Mutations at the interface of an antibody Fv and a ubiquinone-binding protein

The surface this Fv covers, on a ubiquinone-binding protein from Alphaproteobacteria, has two main parts. One is a short turn between strands, where basic and hydrophobic side chains sit together. The other is a neighbouring helical stretch, with nonpolar residues flanked by charged and polar ones. All structures and binding changes here come from a computational model judging predicted interfaces, and none has been measured.

Target sequence: MPRIRVSETLPFSAMQIYDLVIDVEKYPQFLPWCVKARAWDQQPGQFLAELTVSFKGLRESFQTLDVVVPGKKVEINLKSGPFQYLVSTWIFTENNGTTSVDFFIDFKFDSRMKEMIMGPVFSQVSKQMIGAFRKRAQALYGQGGR

Starting Fv: VH: EVKLEESGGGLVQPGGSMKLSCAASGFTKNDNQRDWVRQSPEKGLEWVAEIESKDPDDAIHYAESVKGRFTVSRDDSKSSVYLQMNSLRAEDTGIYYCSGLIFLYWGQGTLVTVSA VL: QVVLTQSPGIMSASPGEKVTITCSASSSLDFIYWFQQKPGTSPKLWIYSTSKLASGVPARFRGSGSGTSYSLTISRMEAEDAATYYCQQWLEDPTTFGGGTKLEIK

This is the structural model for those sequences.
Amino acid sequence: MPRIRVSETLPFSAMQIYDLVIDVEKYPQFLPWCVKARAWDQQPGQFLAELTVSFKGLRESFQTLDVVVPGKKVEINLKSGPFQYLVSTWIFTENNGTTSVDFFIDFKFDSRMKEMIMGPVFSQVSKQMIGAFRKRAQALYGQGGR
Amino acid sequence: EVKLEESGGGLVQPGGSMKLSCAASGFTKNDNQRDWVRQSPEKGLEWVAEIESKDPDDAIHYAESVKGRFTVSRDDSKSSVYLQMNSLRAEDTGIYYCSGLIFLYWGQGTLVTVSA
Amino acid sequence: QVVLTQSPGIMSASPGEKVTITCSASSSLDFIYWFQQKPGTSPKLWIYSTSKLASGVPARFRGSGSGTSYSLTISRMEAEDAATYYCQQWLEDPTTFGGGTKLEIK
Repeated sequence: MPRIRVSETLPFSAMQIYDLVIDVEKYPQFLPWCVKARAWDQQPGQFLAELTVSFKGLRESFQTLDVVVPGKKVEINLKSGPFQYLVSTWIFTENNGTTSVDFFIDFKFDSRMKEMIMGPVFSQVSKQMIGAFRKRAQALYGQGGR
Repeated sequence: EVKLEESGGGLVQPGGSMKLSCAASGFTKNDNQRDWVRQSPEKGLEWVAEIESKDPDDAIHYAESVKGRFTVSRDDSKSSVYLQMNSLRAEDTGIYYCSGLIFLYWGQGTLVTVSA
Repeated sequence: QVVLTQSPGIMSASPGEKVTITCSASSSLDFIYWFQQKPGTSPKLWIYSTSKLASGVPARFRGSGSGTSYSLTISRMEAEDAATYYCQQWLEDPTTFGGGTKLEIK
């Protein structure tokens, strides 16, 4: 059962990183594994999302309920998809112009075939998640933006 | 039942050409990512080429040792992929396997012998 | 490309003996795969994601490692374990295999 927890301090404000994480429909622009993304049913503090992931052209889609606290937290809860379970959180803690970003994910695919193929890839991209958003932030806000 | 079946191997002279086929059955329609892997006593298993599942276009990759000489193609109406091998060399001799879904499934292999 | 170097190339083990096969990568990887092949048959996925056993693989097999160093261990050798084992990676282009380890029963 992959449980992945990574942390990194980024030279951006908590709101800057948070805004990138919740802008789900932009994920295909900078996450090579993500080929399609949509968000809908926006309400105060939550929205629904669907991501389509692809590796070597093999595709899987899943839907989540994302529960958010602006600039502080994003909780990602599975609604549907090829998982027995998926839960993920982002926690942002700003301190003197930088932000400690904590990313957690725990998942299990619902079939052994998908676990053998997609499980390792999904684990790898999950471990690189903060780095992908750092790179996106650098492109959009410039080096060391606030 | 998922099955991959290679065909088209045999004896060929150096500099010659040969086309291998890999027929698939039992796969879900969009699960058509394939690899060609060859095996010889000297080198063991050696990756040769890949064709990704169409998304939206084919992406095809080759080992450096075969680039420019081998071509992969696909015919979805026959659930098949092909390996066109040109300018064959003695070091291309081996058993050629078709593998699918990122090495999860393997065919039985077809022997290619390149000998004068 | 990532070069996978297996050691030893060939070995023998008596029934009940612990067996360890190593796979060294020329650069750091997140995971590797292991394949088992018996003479006259196709390779079979044996261990995926470094440490997870494929379906039907006996519990006496274990995979471990990280970075550049990986291993396959059999806690107690059985006659049916005699085979050639290949480590492999497919995440970094191009896909590469180790040179293989031929495991024989004494």

Numbering runs sequentially along each chain, without an antibody scheme. Binder residues carry the label VH or VL, and unlabelled residues belong to the target.

In the starting model, CDR-H2 lies along the turn, with salt bridges from VH Glu50 to Lys56 and from VH Asp55 to Arg59. CDR-H3 and CDR-L3 touch both strand and helical residues, while CDR-L1, CDR-L2 and the nearby VL framework follow the helical stretch. Each mutant is compared with the parent sequence, meaning the best design so far.

Bottom line on VL p.Phe31Tyr, in CDR-L1: improved predicted binding. The phenylalanine rests against Pro120 and Gln124. Tyrosine keeps the proline contact and trades Gln124 for Ser123, which it both touches and hydrogen bonds. The likely benefit is a hydroxyl that finds a partner while the ring stays on the proline. Elsewhere, VL Asp93 gains a salt bridge to Lys56, which may also help, while VL Asp30 loses its hydrogen bond to Gln124, VH Leu101 leaves Leu58 and VH Tyr105 leaves Met113. This mutant becomes the parent sequence.

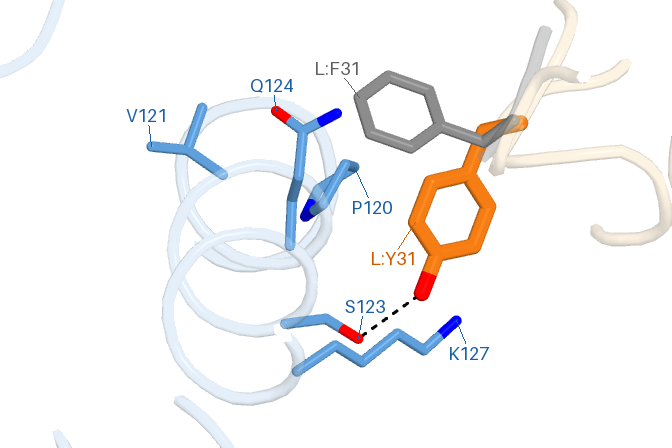
VL p.Phe31Tyr beside Pro120, Ser123 and Gln124, with the old side chain in gray, the new one in orange and target residues in blue. Here and below, any dashes link polar atoms that lie close in one sampled model; only those that persist from model to model count as bonds in the text.

The predicted affinity of the VL p.Trp90Met mutant, set against the parent sequence, comes out far behind. This CDR-L3 tryptophan lies against Phe55 and Val121, spanning the strand and helical parts of the site. With methionine, the model cannot place the binder reliably. A flexible hydrophobic chain seems a poor substitute for a broad, rigid ring, and the tryptophan stays.

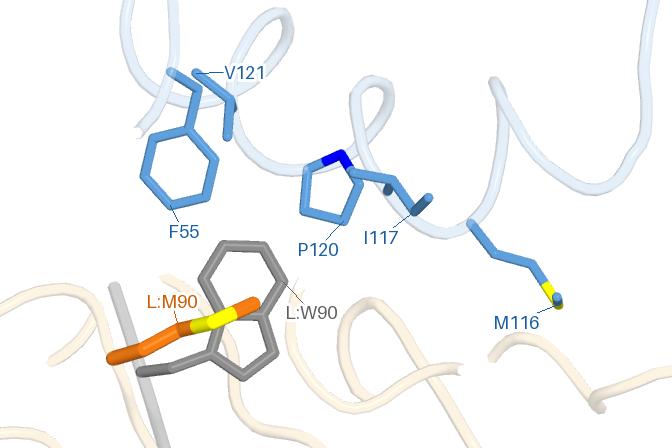
VL p.Trp90Met with target Phe55, Ile117 and Val121.

With VH p.Gln33Glu and VL p.Trp90Asn together, the binder is predicted to hold the target far less firmly. In the parent sequence, VH Gln33 of CDR-H1 touches Leu58, so the pair puts a charge near a leucine and also takes the ring away from Phe55 and Val121. No dependable bound structure emerges. Either change could be costly, and this mutant alone cannot separate them. Neither is kept.

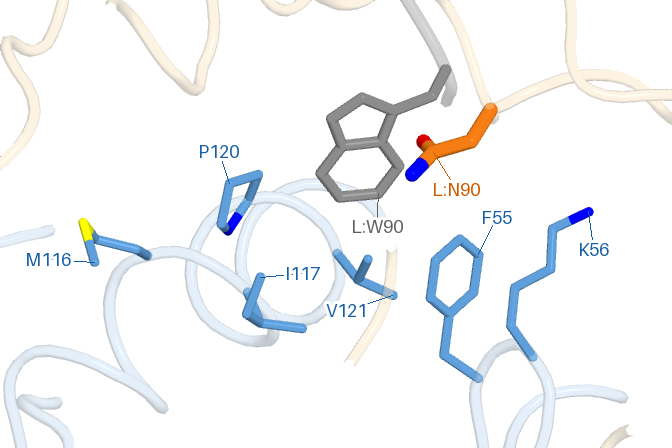
VL p.Trp90Asn with target Phe55, Lys56 and Val121.

Bottom line on VL p.Trp90Arg: poorer predicted binding. Arginine gives up Phe55 and Val121 and finds no lasting partner, plausibly because its charge is ill suited to this nonpolar patch. The VL Tyr31 hydrogen bond to Ser123 and the VL Asp93 salt bridge to Lys56 also disappear. New contacts from VH Leu101 to Leu58 and from VL Tyr48 to Glu115 apparently do not compensate, and the parent sequence stands.

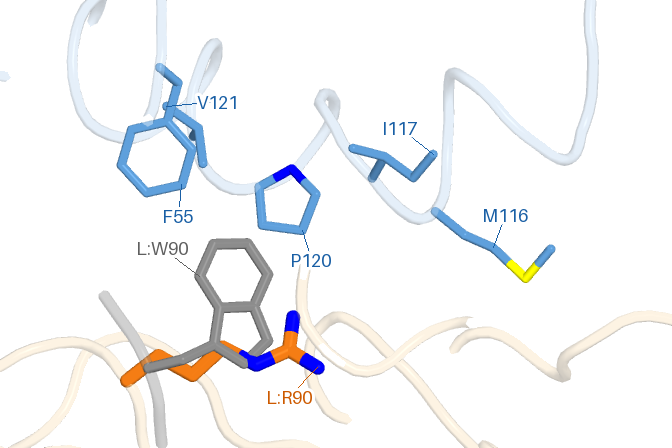
VL p.Trp90Arg near target Phe55, Pro120 and Val121.

The computed affinity of the mutant combining VH p.Ile102Tyr and VL p.Tyr31Trp comes out far behind that of the parent sequence. VH Ile102, in CDR-H3, nestles among Phe55, Lys56, Leu58 and Ile117, while VL Tyr31 meets Pro120 and Ser123. Both replacements are bulkier, and tryptophan lacks the hydroxyl that reaches the serine. Crowding is a reasonable guess, but the modelled complex is too uncertain to show it, and neither mutation is isolated. Both are dropped.

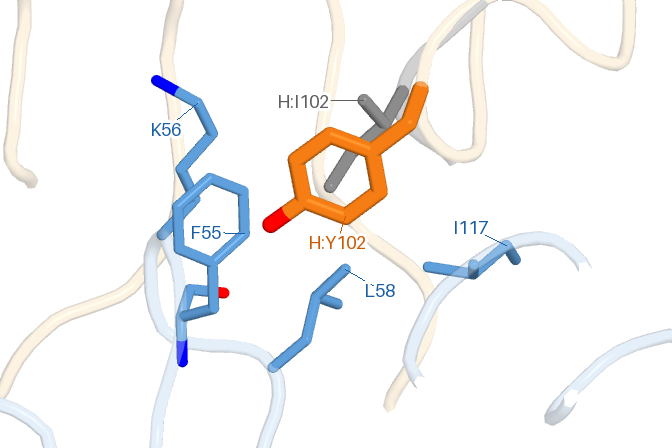
VH p.Ile102Tyr, laid onto the pose of the parent sequence, with target Phe55, Lys56, Leu58 and Ile117.

With VL p.Trp90Asn alone, the binder is expected to hold the target less firmly. The small amide only grazes Phe55 and loses Val121. VL Tyr31 also loses its hydrogen bond, although VH Leu101, VL Asp30 and VL Tyr48 pick up Leu58, Gln124 and Glu115, respectively. The setback is milder than when VH p.Gln33Glu accompanies it, suggesting that the glutamate adds a cost in that pairing. The asparagine is not retained.

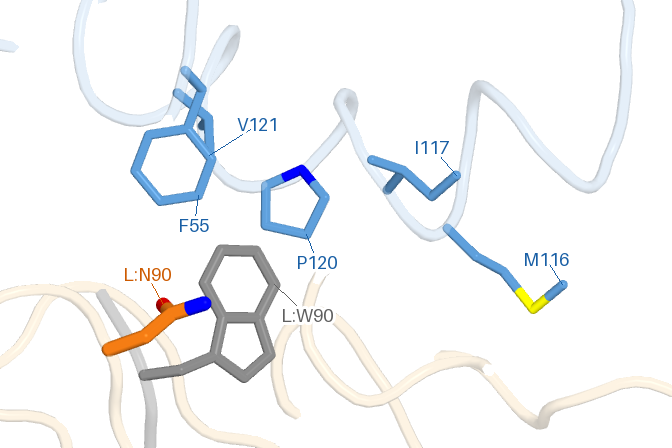
VL p.Trp90Asn with target Phe55, Ile117 and Val121.

Bottom line on VH p.Ile102Ala: poorer computed binding. Where isoleucine reaches Phe55, Lys56, Leu58 and Ile117, the alanine methyl only brushes Leu58. VL Leu91 gains contact with Phe55 and VL Tyr48 with Glu115, but the shorter side chain probably leaves a hydrophobic space underfilled. The isoleucine stays.

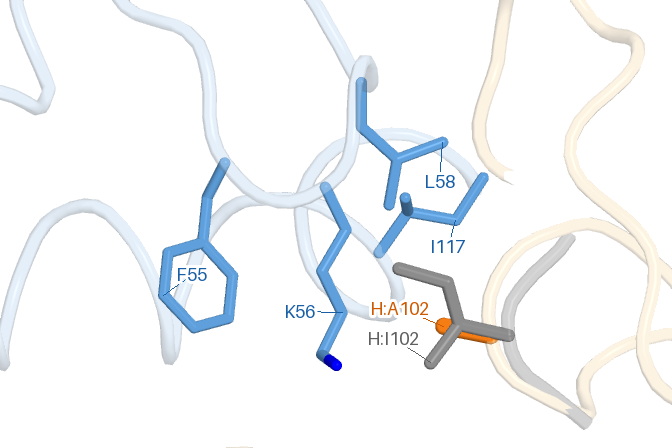
VH p.Ile102Ala among target Phe55, Lys56, Leu58 and Ile117.

Set against the parent sequence, the modelled affinity of VL p.Trp90Thr comes out far behind. Threonine loses Phe55 and Val121 and makes only glancing contact with Lys56, while VH Leu101 gains Leu58 and VL Tyr48 gains Glu115. Lost nonpolar coverage is again the likely cause, though the contacts do not explain why threonine fares worse than asparagine. It is discarded.

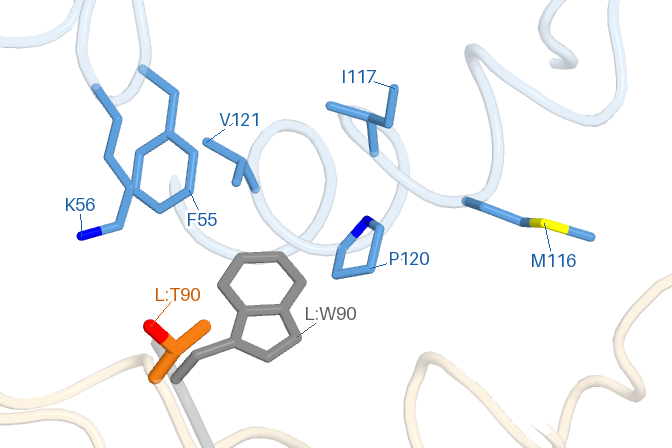
VL p.Trp90Thr beside target Phe55, Lys56 and Val121.

With VH p.Glu50Asp, in CDR-H2, the binder is predicted to grip the target less firmly. Glutamate both pairs with the charge of Lys56 and lies against that residue. Aspartate, a methylene shorter, keeps the salt bridge but loses the packing, and VH Leu101 gains Leu58. Reach therefore seems to matter along with charge, and the glutamate is retained.

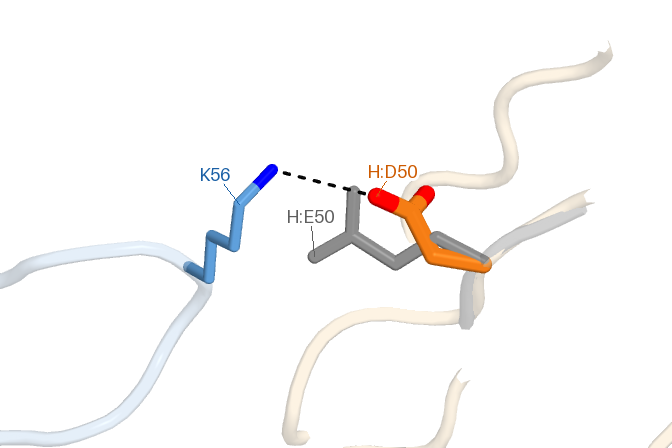
VH p.Glu50Asp with target Lys56.

Bottom line on VH p.Ile102Gly: much poorer predicted binding. Glycine removes the entire side chain from among Phe55, Lys56, Leu58 and Ile117, and the model settles on no trustworthy arrangement. This extends the trend seen with alanine, and extra flexibility in CDR-H3 may compound the lost packing. The parent sequence is unchanged.

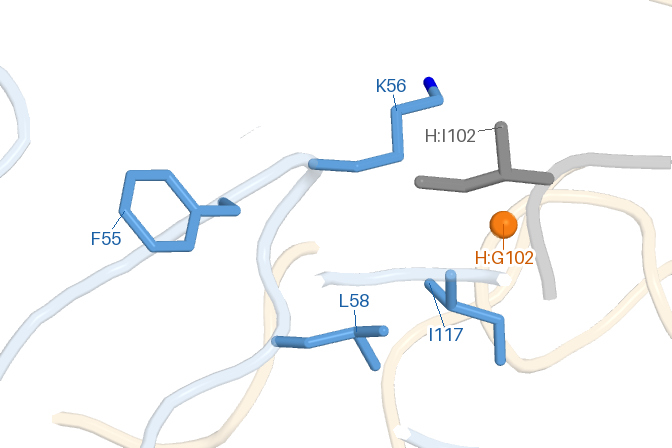
VH p.Ile102Gly with target Phe55, Lys56, Leu58 and Ile117.

The predicted affinity of the mutant carrying VL p.Lys52Arg and VL p.Trp90Ile comes out behind that of the parent sequence. In CDR-L2, arginine preserves the lysine's salt bridge to Glu115. Isoleucine keeps Phe55 but misses Val121. VL Tyr48 gains a hydrogen bond to Glu115, and VH Asp55 and VH Leu101 settle against Arg59 and Leu58, but the VL Tyr31 hydrogen bond and VL Asp93 salt bridge are lost. The other mutants at VL position 90 make the missing tryptophan the likelier cause, although the effects are not separated. Neither mutation goes forward.

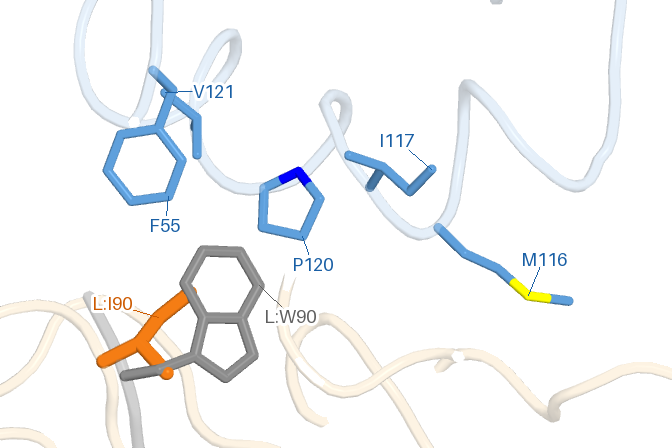
VL p.Trp90Ile near target Phe55, Ile117 and Val121.

With VH p.Ile102Arg and VL p.Ser55Pro, the modelled binder holds the target less firmly. Arginine still touches Lys56 and Leu58 and hydrogen bonds to the Lys56 backbone, but it abandons Phe55 and Ile117. In CDR-L2, proline rests on Arg112 and Met116, where serine only skims Arg112. Around the turn, VH Glu52 gains packing and a hydrogen bond at Gly57, while Lys56 loses its packing and salt bridge with VH Glu50 and its backbone hydrogen bond with VH Ser53. A new positive charge beside Lys56 may unsettle that network, though the proline's share is unknown. Both are set aside.

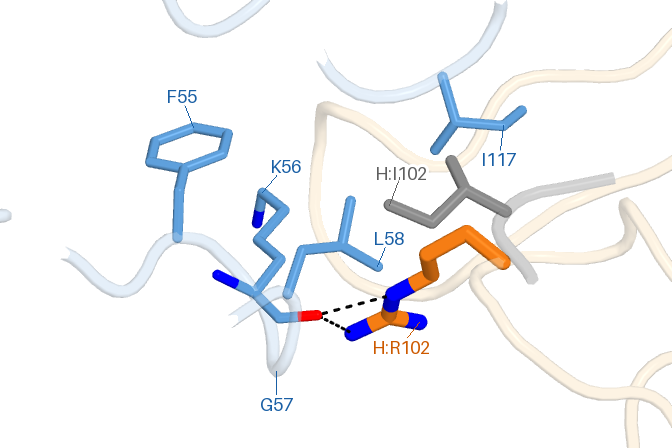
VH p.Ile102Arg with target Phe55, Lys56, Gly57, Leu58 and Ile117.

Bottom line on VH p.Ser53Asn with VL p.Leu53Phe: improved predicted binding. In CDR-H2, asparagine keeps the serine's main-chain hydrogen bond to Lys56 and its contact with Gly57, and adds a hydrogen bond to the Gly57 backbone and packing against Leu58. In CDR-L2, phenylalanine makes the same backbone hydrogen bond to Arg112 as leucine. The new contacts point to the asparagine, whose amide suits the exposed backbone of a turn, but neither mutation is tested alone. Both enter the parent sequence.

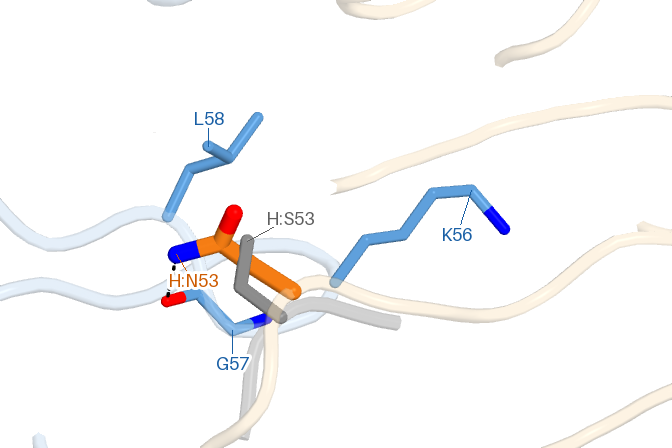
VH p.Ser53Asn beside target Lys56, Gly57 and Leu58.

The computed affinity of VL p.Tyr48Leu, set against this updated parent sequence, comes out far behind. Although it is a framework residue, the tyrosine lies against Glu115 and Met116 and hydrogen bonds to Glu115. Leucine offers neither ring nor hydroxyl, and the binder's position becomes uncertain. Both features may matter, and the tyrosine stays.

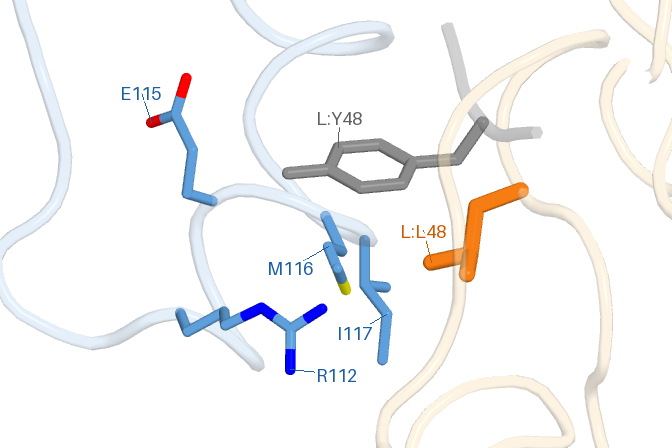
VL p.Tyr48Leu with target Arg112, Glu115 and Met116.

The best design overall carries VL p.Phe31Tyr, VH p.Ser53Asn and VL p.Leu53Phe. Its predicted binding is far better than that of the starting Fv, and its interface is modelled with moderate confidence.

Final Fv: VH: EVKLEESGGGLVQPGGSMKLSCAASGFTKNDNQRDWVRQSPEKGLEWVAEIENKDPDDAIHYAESVKGRFTVSRDDSKSSVYLQMNSLRAEDTGIYYCSGLIFLYWGQGTLVTVSA VL: QVVLTQSPGIMSASPGEKVTITCSASSSLDYIYWFQQKPGTSPKLWIYSTSKFASGVPARFRGSGSGTSYSLTISRMEAEDAATYYCQQWLEDPTTFGGGTKLEIK

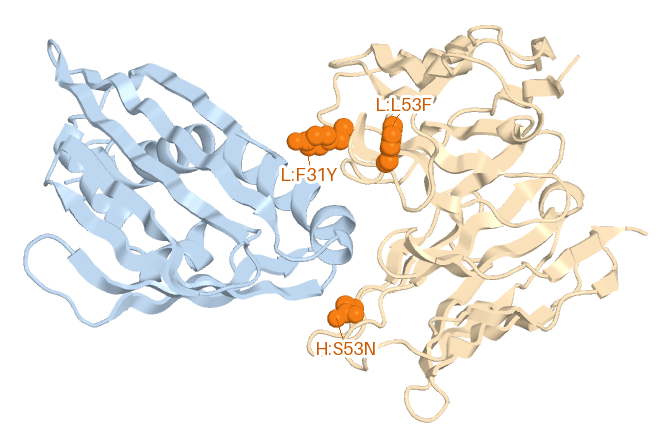
The whole final complex, with the target in pale blue, the binder in pale orange and the side chains that differ from the start as orange spheres.

Against this target, the predictions favor a hydrophobic centre joining the strand and helical surfaces: a broad tryptophan at VL 90 over Phe55, Ile117 and Val121, and a branched isoleucine at VH 102 among Phe55, Lys56, Leu58 and Ile117. Along the helical stretch they favor tyrosines at VL 31 and VL 48, which combine packing with hydrogen bonds to Ser123 and Glu115. At the turn they favor a full-length glutamate at VH 50 against Lys56 and probably asparagine at VH 53, whose benefit is seen only alongside phenylalanine at VL 53. Salt bridges from VL Asp93, VH Asp55 and VL Lys52 to Lys56, Arg59 and Glu115 round out the modelled interface. The predictions argue against smaller or charged side chains at the hydrophobic centre, enlarging VH 102 and VL 31 together, shortening the acid at VH 50, and exchanging the VL 48 tyrosine for leucine.